# Editing a minibinder against a phage tail fiber protein

The target is a tail fiber protein from the Cleopatravirinae bacteriophages, and the sequence shown may be just one domain of it.

Target sequence: MATDVIKIQANIVSKGDILVYARKKYTIVYTLHFGSTVQLQYDGGYFNFNEGRIVEIVDKRIEMPTIGFPNQIHPVFLPVENNMETLNIQNAIEAQRILLQKLEQMLDLQQLAPTEDGKIAIGNCNIRVDKASIVKAARDEMKVAASKSAELIKKL

The binding site spans a small sheet rich in aromatic residues, an exposed strand with the loop leading into it, and nearby helices. The binder is a 68-residue miniprotein with an N-terminal loop, three strands and a helix.

Starting binder: SSFFGFDYKVKNKVKEDKDGKKIYTITVETSSGKEFVIAEMEADPNGSDEENRRMAFQVGAKIFEALQ

The predicted pose of the binder on its target:
Amino acid sequence: MATDVIKIQANIVSKGDILVYARKKYTIVYTLHFGSTVQLQYDGGYFNFNEGRIVEIVDKRIEMPTIGFPNQIHPVFLPVENNMETLNIQNAIEAQRILLQKLEQMLDLQQLAPTEDGKIAIGNCNIRVDKASIVKAARDEMKVAASKSAELIKKL
Amino acid sequence: SSFFGFDYKVKNKVKEDKDGKKIYTITVETSSGKEFVIAEMEADPNGSDEENRRMAFQVGAKIFEALQ
């Protein structure tokens, strides 16, 4: 029925697994591990997850797709309490913690020189990095987080 | 460290200059659906298309790692 995916730690996702995220499927073609981060690469892009992050992949024994929901603010270790009011408060607190962290990261990014070309030595490729665009992308994602936080607060 | 689960979707697009050299445009799509070009990578002319696509993926990873 709703068993077309299995939940595993991002750390153990392998090439050939199909990640289900935001109602889309991504066939993983390569994985990289650095520090406590695992990068799951697909044709056209990648995801970075904390190694212990629980992710959903297609159950290889079942081919039927499963509709997943986006989890933009979803702590891995939710409380087990059944009280909806308490859960809403805890979710709002977590959303505020995430928003604060994003604001602090934005402040750090604003202190960087806006146009320093980062030289990244990867093979024979010339790489030009646009830090201003990275800051703009982070700012846009922070606006999304703030909107989500406001919606959670309304439920209080 | 991490962006606490910022789930940026990275897209690599390729274009050619008039000499036929491939340039990979490394693009981030945010949760709002907006796209931002964060880097450009000139392809290694001696590398296969697959090797160059893999390099572009690794560039995206290193950019985020270097800025954390």

All of this is in silico: structures and binding outcomes alike are a model's predictions, not measurements. Each mutant is compared with the reference, the best design so far. Edited positions always belong to the binder.

## The third strand and the helix

What happens with Ile38Leu/Met41Ile, both in the third strand?

Prediction: The effect is negative, and the model cannot place the binder reliably. In the reference, Ile38 pairs its backbone with target Asp130 and rests against target Ile134, while Met41 covers target Cys125 and Ile127. Both replacements are hydrophobic, so shape probably matters here, though neither edit can be blamed individually.

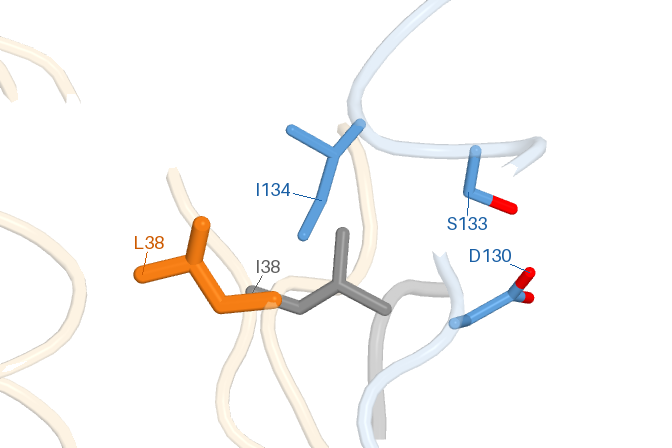
Ile38Leu near target Asp130, Ser133 and Ile134, with the old side chain gray, the new one orange and target residues blue. Throughout, dashed lines are the polar contacts of just the one model drawn; the text goes by what most predictions agree on, which may be fewer bonds.

How does the helix take Lys62Pro?

Prediction: The effect is neutral, so the reference stays. Lys62 lies against target Ile122, whereas proline finds no lasting partner. The pose shifts, and binder Phe57 gains contact with target Phe34. Proline usually strains a helix, but this new contact may compensate.

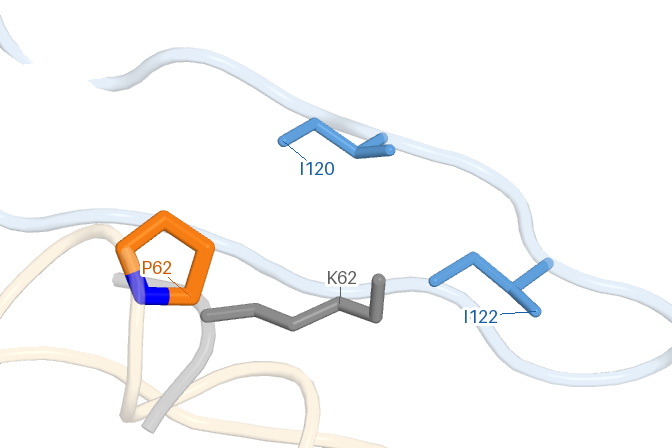
Lys62Pro with target Ile120 and Ile122.

What does Ile38Glu do by itself?

Prediction: Its effect is negative, with no dependable binding pose. Glutamate puts a charge where isoleucine meets hydrophobic target Ile134, and near acidic target Asp130. The cost of burying that charge, perhaps with some repulsion, is a likely explanation.

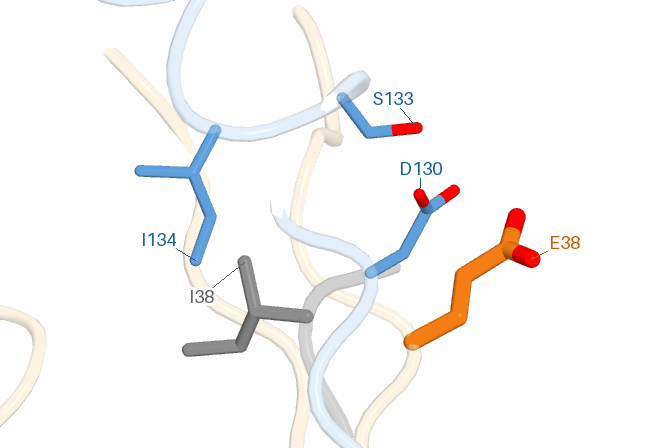
Ile38Glu with target Asp130, Ser133 and Ile134.

How does Val37Thr/Met41Asn/Glu65Ser fare across the third strand and helix?

Prediction: The combined effect is negative, and the binder's placement becomes uncertain. In the reference, Val37 makes a backbone hydrogen bond to target Ser133, Met41 covers target Cys125 and Ile127, and Glu65 leans on target Phe34. Short, polar asparagine seems a poor substitute on methionine's nonpolar patch, but the other edits may contribute.

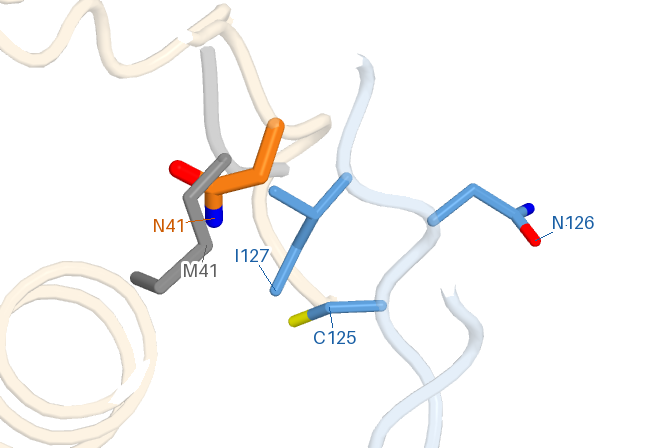
Met41Asn with target Cys125, Asn126 and Ile127.

## The N-terminal region and its neighbors

What follows from Lys9Ile/Gln58Met, in the N-terminal loop and the helix?

Prediction: The outcome is essentially unchanged. Lys9 only grazes target Tyr26, Tyr42 and Tyr46, while isoleucine settles against target Phe47. Position 58 loses its faint contact with target Ile122. Elsewhere, binder Phe4 and Phe6 reach target Leu109 and Ala138, and binder Asp44 hydrogen-bonds to target Asn124. These additions bring no net advantage, and the edits are dropped.

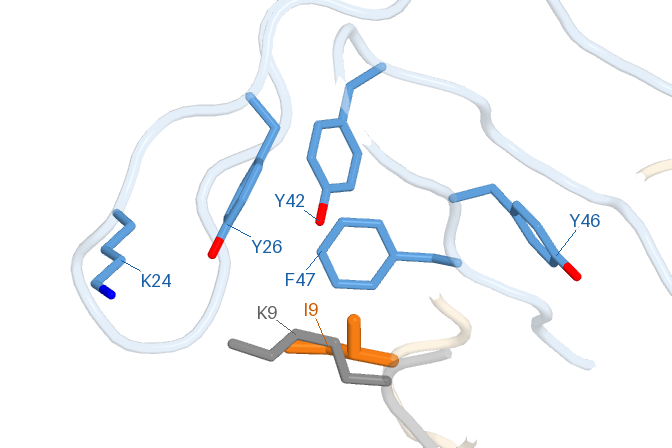
Lys9Ile with target Lys24, Tyr26, Tyr42, Tyr46 and Phe47.

What about Phe4Ser/Val10Gln, in the N-terminal loop and first strand?

Prediction: The effect is positive, and this mutant becomes the reference. Neither residue at position 4 holds a steady target contact. Val10 sits against target Tyr46, whereas glutamine just brushes target Gln39 in a shifted pose. Shedding an unused hydrophobic ring or adding a polar amide might help, but the contacts do not explain the gain.

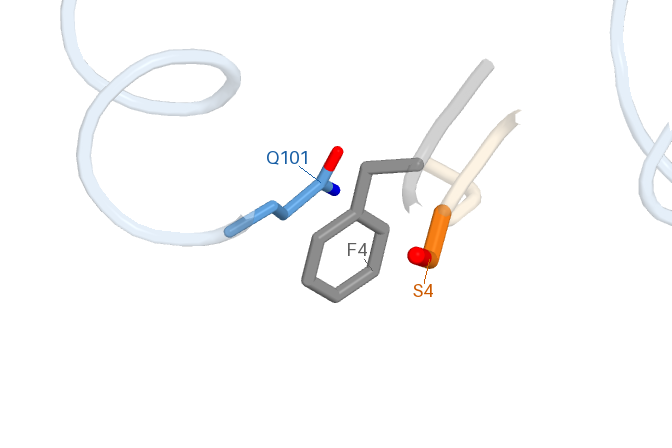
Phe4Ser with target Gln101.

Does Ala66Gln, near the end of the helix, make a difference?

Prediction: The effect is neutral, and the edit is set aside. Alanine skims target Leu112, and glutamine skims target Ile120 instead. Binder Phe3 and Ser31 gain contacts with target Gln105 and Val144. Position 66 appears peripheral enough to accommodate a longer polar side chain.

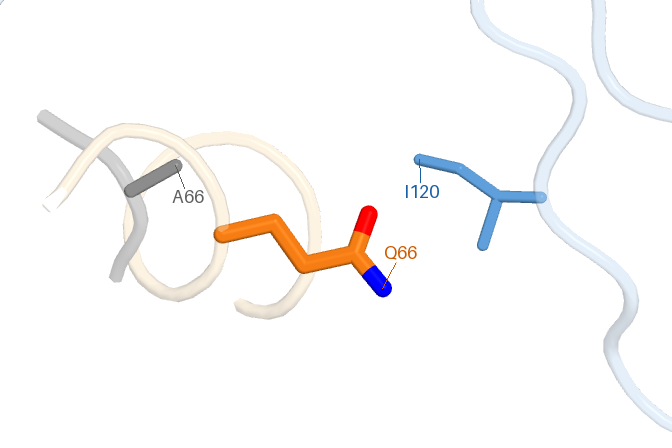
Ala66Gln with target Ile120, the old binder laid onto the new pose.

How does the N-terminal loop respond to Gly5Arg?

Prediction: There is no appreciable change, so glycine stays. The backbone hydrogen bond at position 5 moves from target Lys102 to Gln105, and arginine adds a salt bridge with target Asp108. Binder Gln10 and Asn12 also engage target Tyr46. A salt bridge from a flexible loop may barely repay the cost of shedding water and restricting motion.

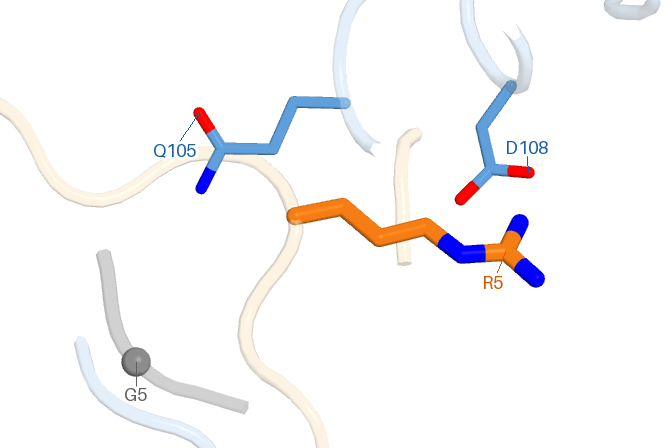
Gly5Arg with target Gln105 and Asp108, the old binder laid onto the new pose.

What comes of Phe6Leu/Ala39Val/Gln68Ile, spread over the loop, third strand and C-terminus?

Prediction: The effect is strongly negative, and no reliable pose emerges. In the reference, Phe6 has no stable partner, Gln68 grazes target Asp108, and Ala39 lightly touches the target strand from Ile127 to Asp130. Branched valine could crowd the paired strands, although this mutant cannot separate the three edits.

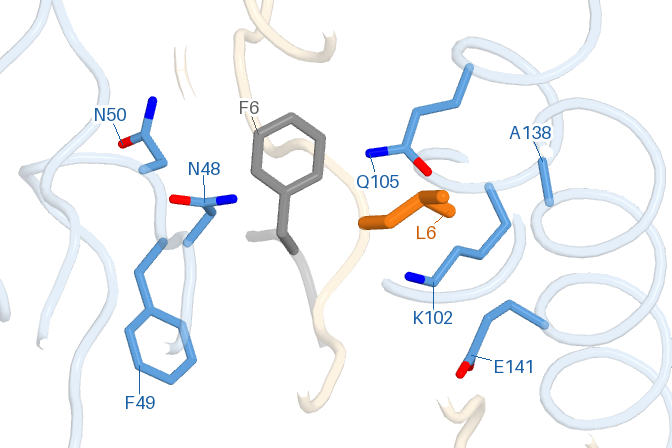
Phe6Leu with target Asn48, Phe49, Asn50, Lys102, Gln105, Ala138 and Glu141.

Where does Phe3Pro/Asp44Asn/Ala66Lys, in two loops and the helix, leave the design?

Prediction: The effect is neutral, and the reference stands. Position 3 loses a faint contact with target Gln101, and position 44 loses its hydrogen bond and packing with target Asn124. Lysine's long chain reaches target Leu112 more fully than alanine does, while binder Ala39 and Val59 engage target Val129 and Ile122. Gains and losses may cancel.

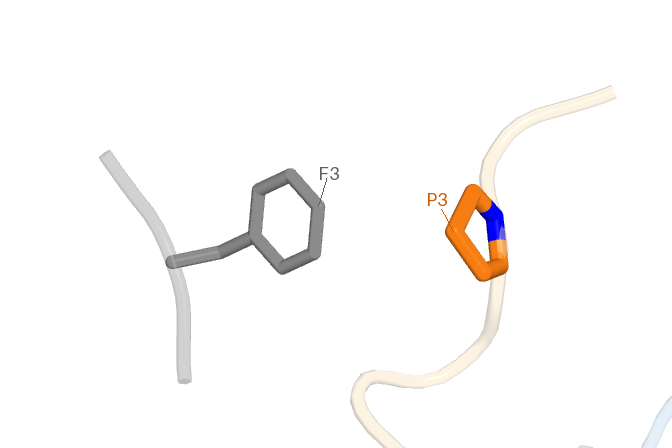
Phe3Pro, with the old binder laid onto the new pose and no target residue close enough to draw.

## Facing the target's helix and aromatic sheet

Does it matter if the helix carries Ile63Met?

Prediction: It has a negative effect. Both side chains contact target Val129 and Ile134, so the contacts alone do not explain the decline. Flexible methionine may fill this hydrophobic spot less snugly than branched isoleucine.

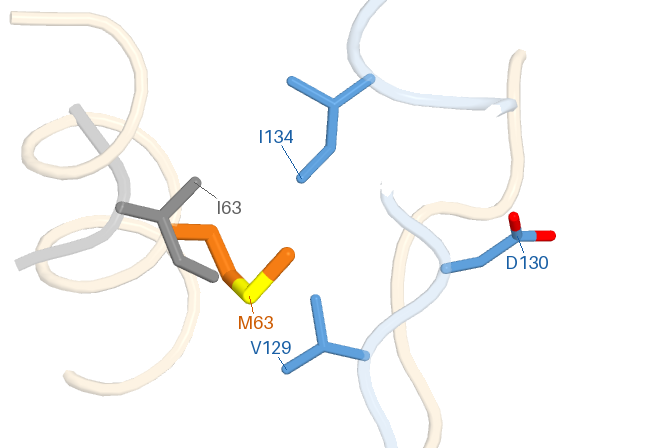
Ile63Met with target Val129, Asp130 and Ile134.

What is the effect of Phe36Ile in the third strand?

Prediction: It is strongly negative, and the model no longer finds a trustworthy pose. Phe36 lies across Lys136, Ala137 and Asp140 of the target helix. Small Ala137 leaves room for a broad ring, and isoleucine probably cannot cover the same surface despite being hydrophobic.

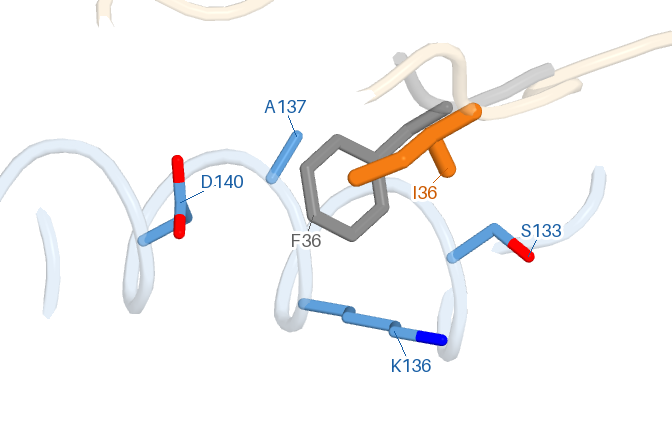
Phe36Ile with target Ser133, Lys136, Ala137 and Asp140.

How does the first strand handle Gln10Glu?

Prediction: The edit has a negative effect. Glutamine's light contact with target Gln39 disappears, and glutamate finds no steady replacement. Binder Met55 leaves target Cys125, although binder Ala39 gains target Val129. Since the two side chains have nearly the same shape, the added charge or lost hydrogen-bond donor is the probable cause.

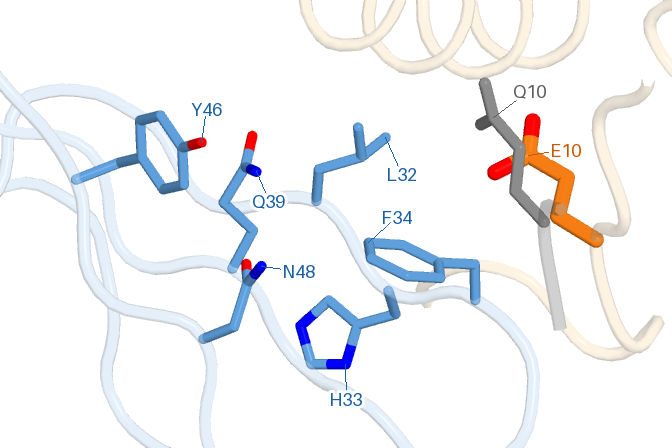
Gln10Glu with target Leu32, His33, Phe34, Gln39, Tyr46 and Asn48.

What happens in the helix with Phe64Ser?

Prediction: The effect is positive, and the edit is carried forward. Phenylalanine has no consistent target contact, while serine sits against target Asn48 and hydrogen-bonds to it. A small hydroxyl group seems better suited to this polar spot. Binder Asp7 also gains a hydrogen bond to target Tyr21 and contact with target Phe49, though binder Lys9 now lies near the like-charged target Lys24.

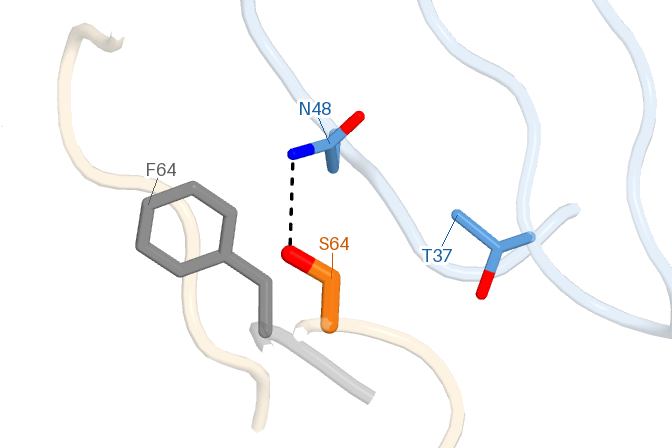
Phe64Ser with target Thr37 and Asn48.

## The N-terminal loop, helix and third strand

What does the combination Phe3Pro/Lys9Pro/Ala66Gln do?

Prediction: Its effect is positive, and all three edits enter the reference. Lys9 contacts target Tyr26 and Phe47 but sits near target Lys24. Proline removes that positive charge and nestles against target Tyr42 and Phe47. Positions 3 and 66 remain marginal, moving from target Asn50 and Arg53 to Asp108, and from target Leu112 to Ile120, respectively.

Elsewhere, binder Phe6 replaces binder Tyr8 against target Ala137, binder Gln68 hydrogen-bonds to the backbone of target Asn48, and binder Asp7 loses a salt bridge with target Lys102. Pro9 is a plausible contributor because the other edits appear in earlier neutral mutants, but it is never tested alone.

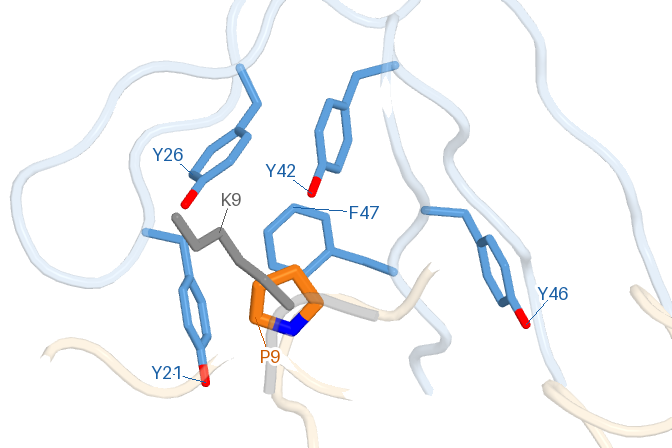
Lys9Pro with target Tyr21, Tyr26, Tyr42, Tyr46 and Phe47.

How does Ile38Val, shorter by one methyl group, compare?

Prediction: The effect is strongly negative. Valine keeps the backbone pairing with target Asp130 and the contact with target Ile134, and also touches target Ser133. However, binder Ile63, Phe6 and Pro9 lose their contacts with target Val129, Ala137 and Tyr42, respectively, while binder Thr30 and Ser31 gain target Glu141 and Val144. Together with the leucine and glutamate mutants, this suggests that isoleucine's exact shape helps seat the wider interface.

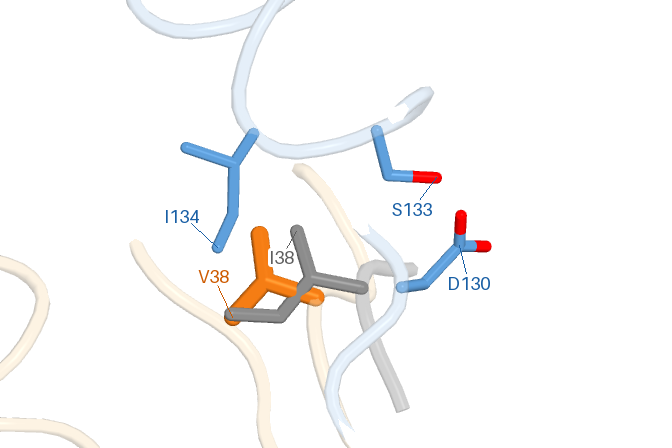
Ile38Val with target Asp130, Ser133 and Ile134.

What results from Val37Lys/Lys62Ile, in the third strand and helix?

Prediction: The pair has a strongly negative effect. Position 37 keeps its backbone hydrogen bond to target Ser133, but Ile62 only brushes target Ile122, which lysine meets fully. Binder Val59 also loses that partner, and binder Gly5 and Phe6 lose target Gln105 and Ala137, although binder Asp44 gains target Asn124. An earlier reference tolerates proline at 62, so the loss of strand-favoring valine may matter more, though neither edit is isolated.

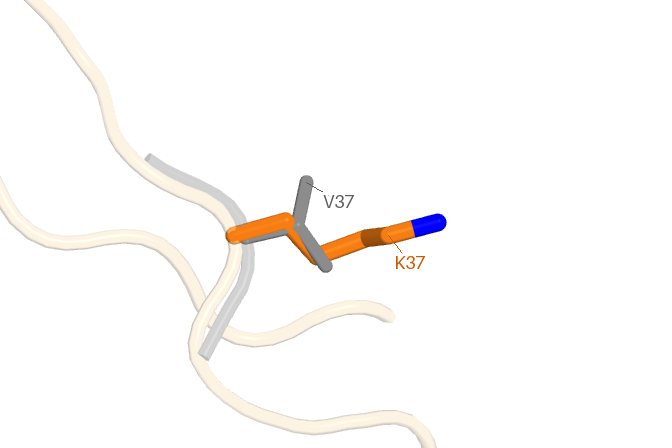
Val37Lys, with no target residue close enough to draw.

## What this target wants from a binder

The best design carries Phe3Pro/Phe4Ser/Lys9Pro/Val10Gln/Phe64Ser/Ala66Gln. Its predicted binding is far better than that of the starting binder, and its interface is modelled with confidence.

Final binder: SSPSGFDYPQKNKVKEDKDGKKIYTITVETSSGKEFVIAEMEADPNGSDEENRRMAFQVGAKISEQLQ

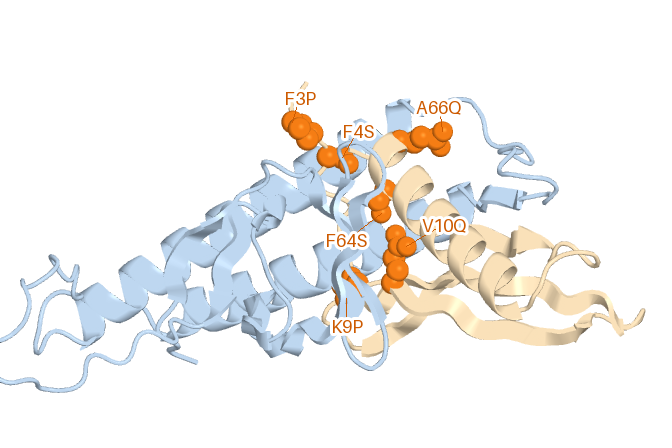
The whole final complex, with the target pale blue, the binder pale orange and side chains that differ from the start as orange spheres.

The predictions favor an intact third strand, with binder Ile38, Glu40 and Glu42 pairing their backbones with target Asp130, Arg128 and Asn126. Around it, they favor specific hydrophobic shapes: a ring at 36 against the target helix, and isoleucine at 38 and 63 against target Ile134 and Val129. Val37, Ala39 and Met41 also seem worth keeping, though that evidence comes only from combined edits. Binder Thr30, Ser31, Ser32 and Lys34 supply polar contacts to target Asp140 and Glu141, but their importance is untested.

Along the aromatic sheet, the predictions favor a small polar serine at 64 and a neutral glutamine at 10, which both hydrogen-bond to target Asn48 in the final model, with Gln10 also bonding to target Tyr46. Proline at 9 appears to suit the neighboring rings. They disfavor negative charge at 10 or 38, and even conservative hydrophobic swaps at 36, 38 and 63. Extra contacts at the rim, such as a salt bridge from position 5, bring little predicted benefit by themselves.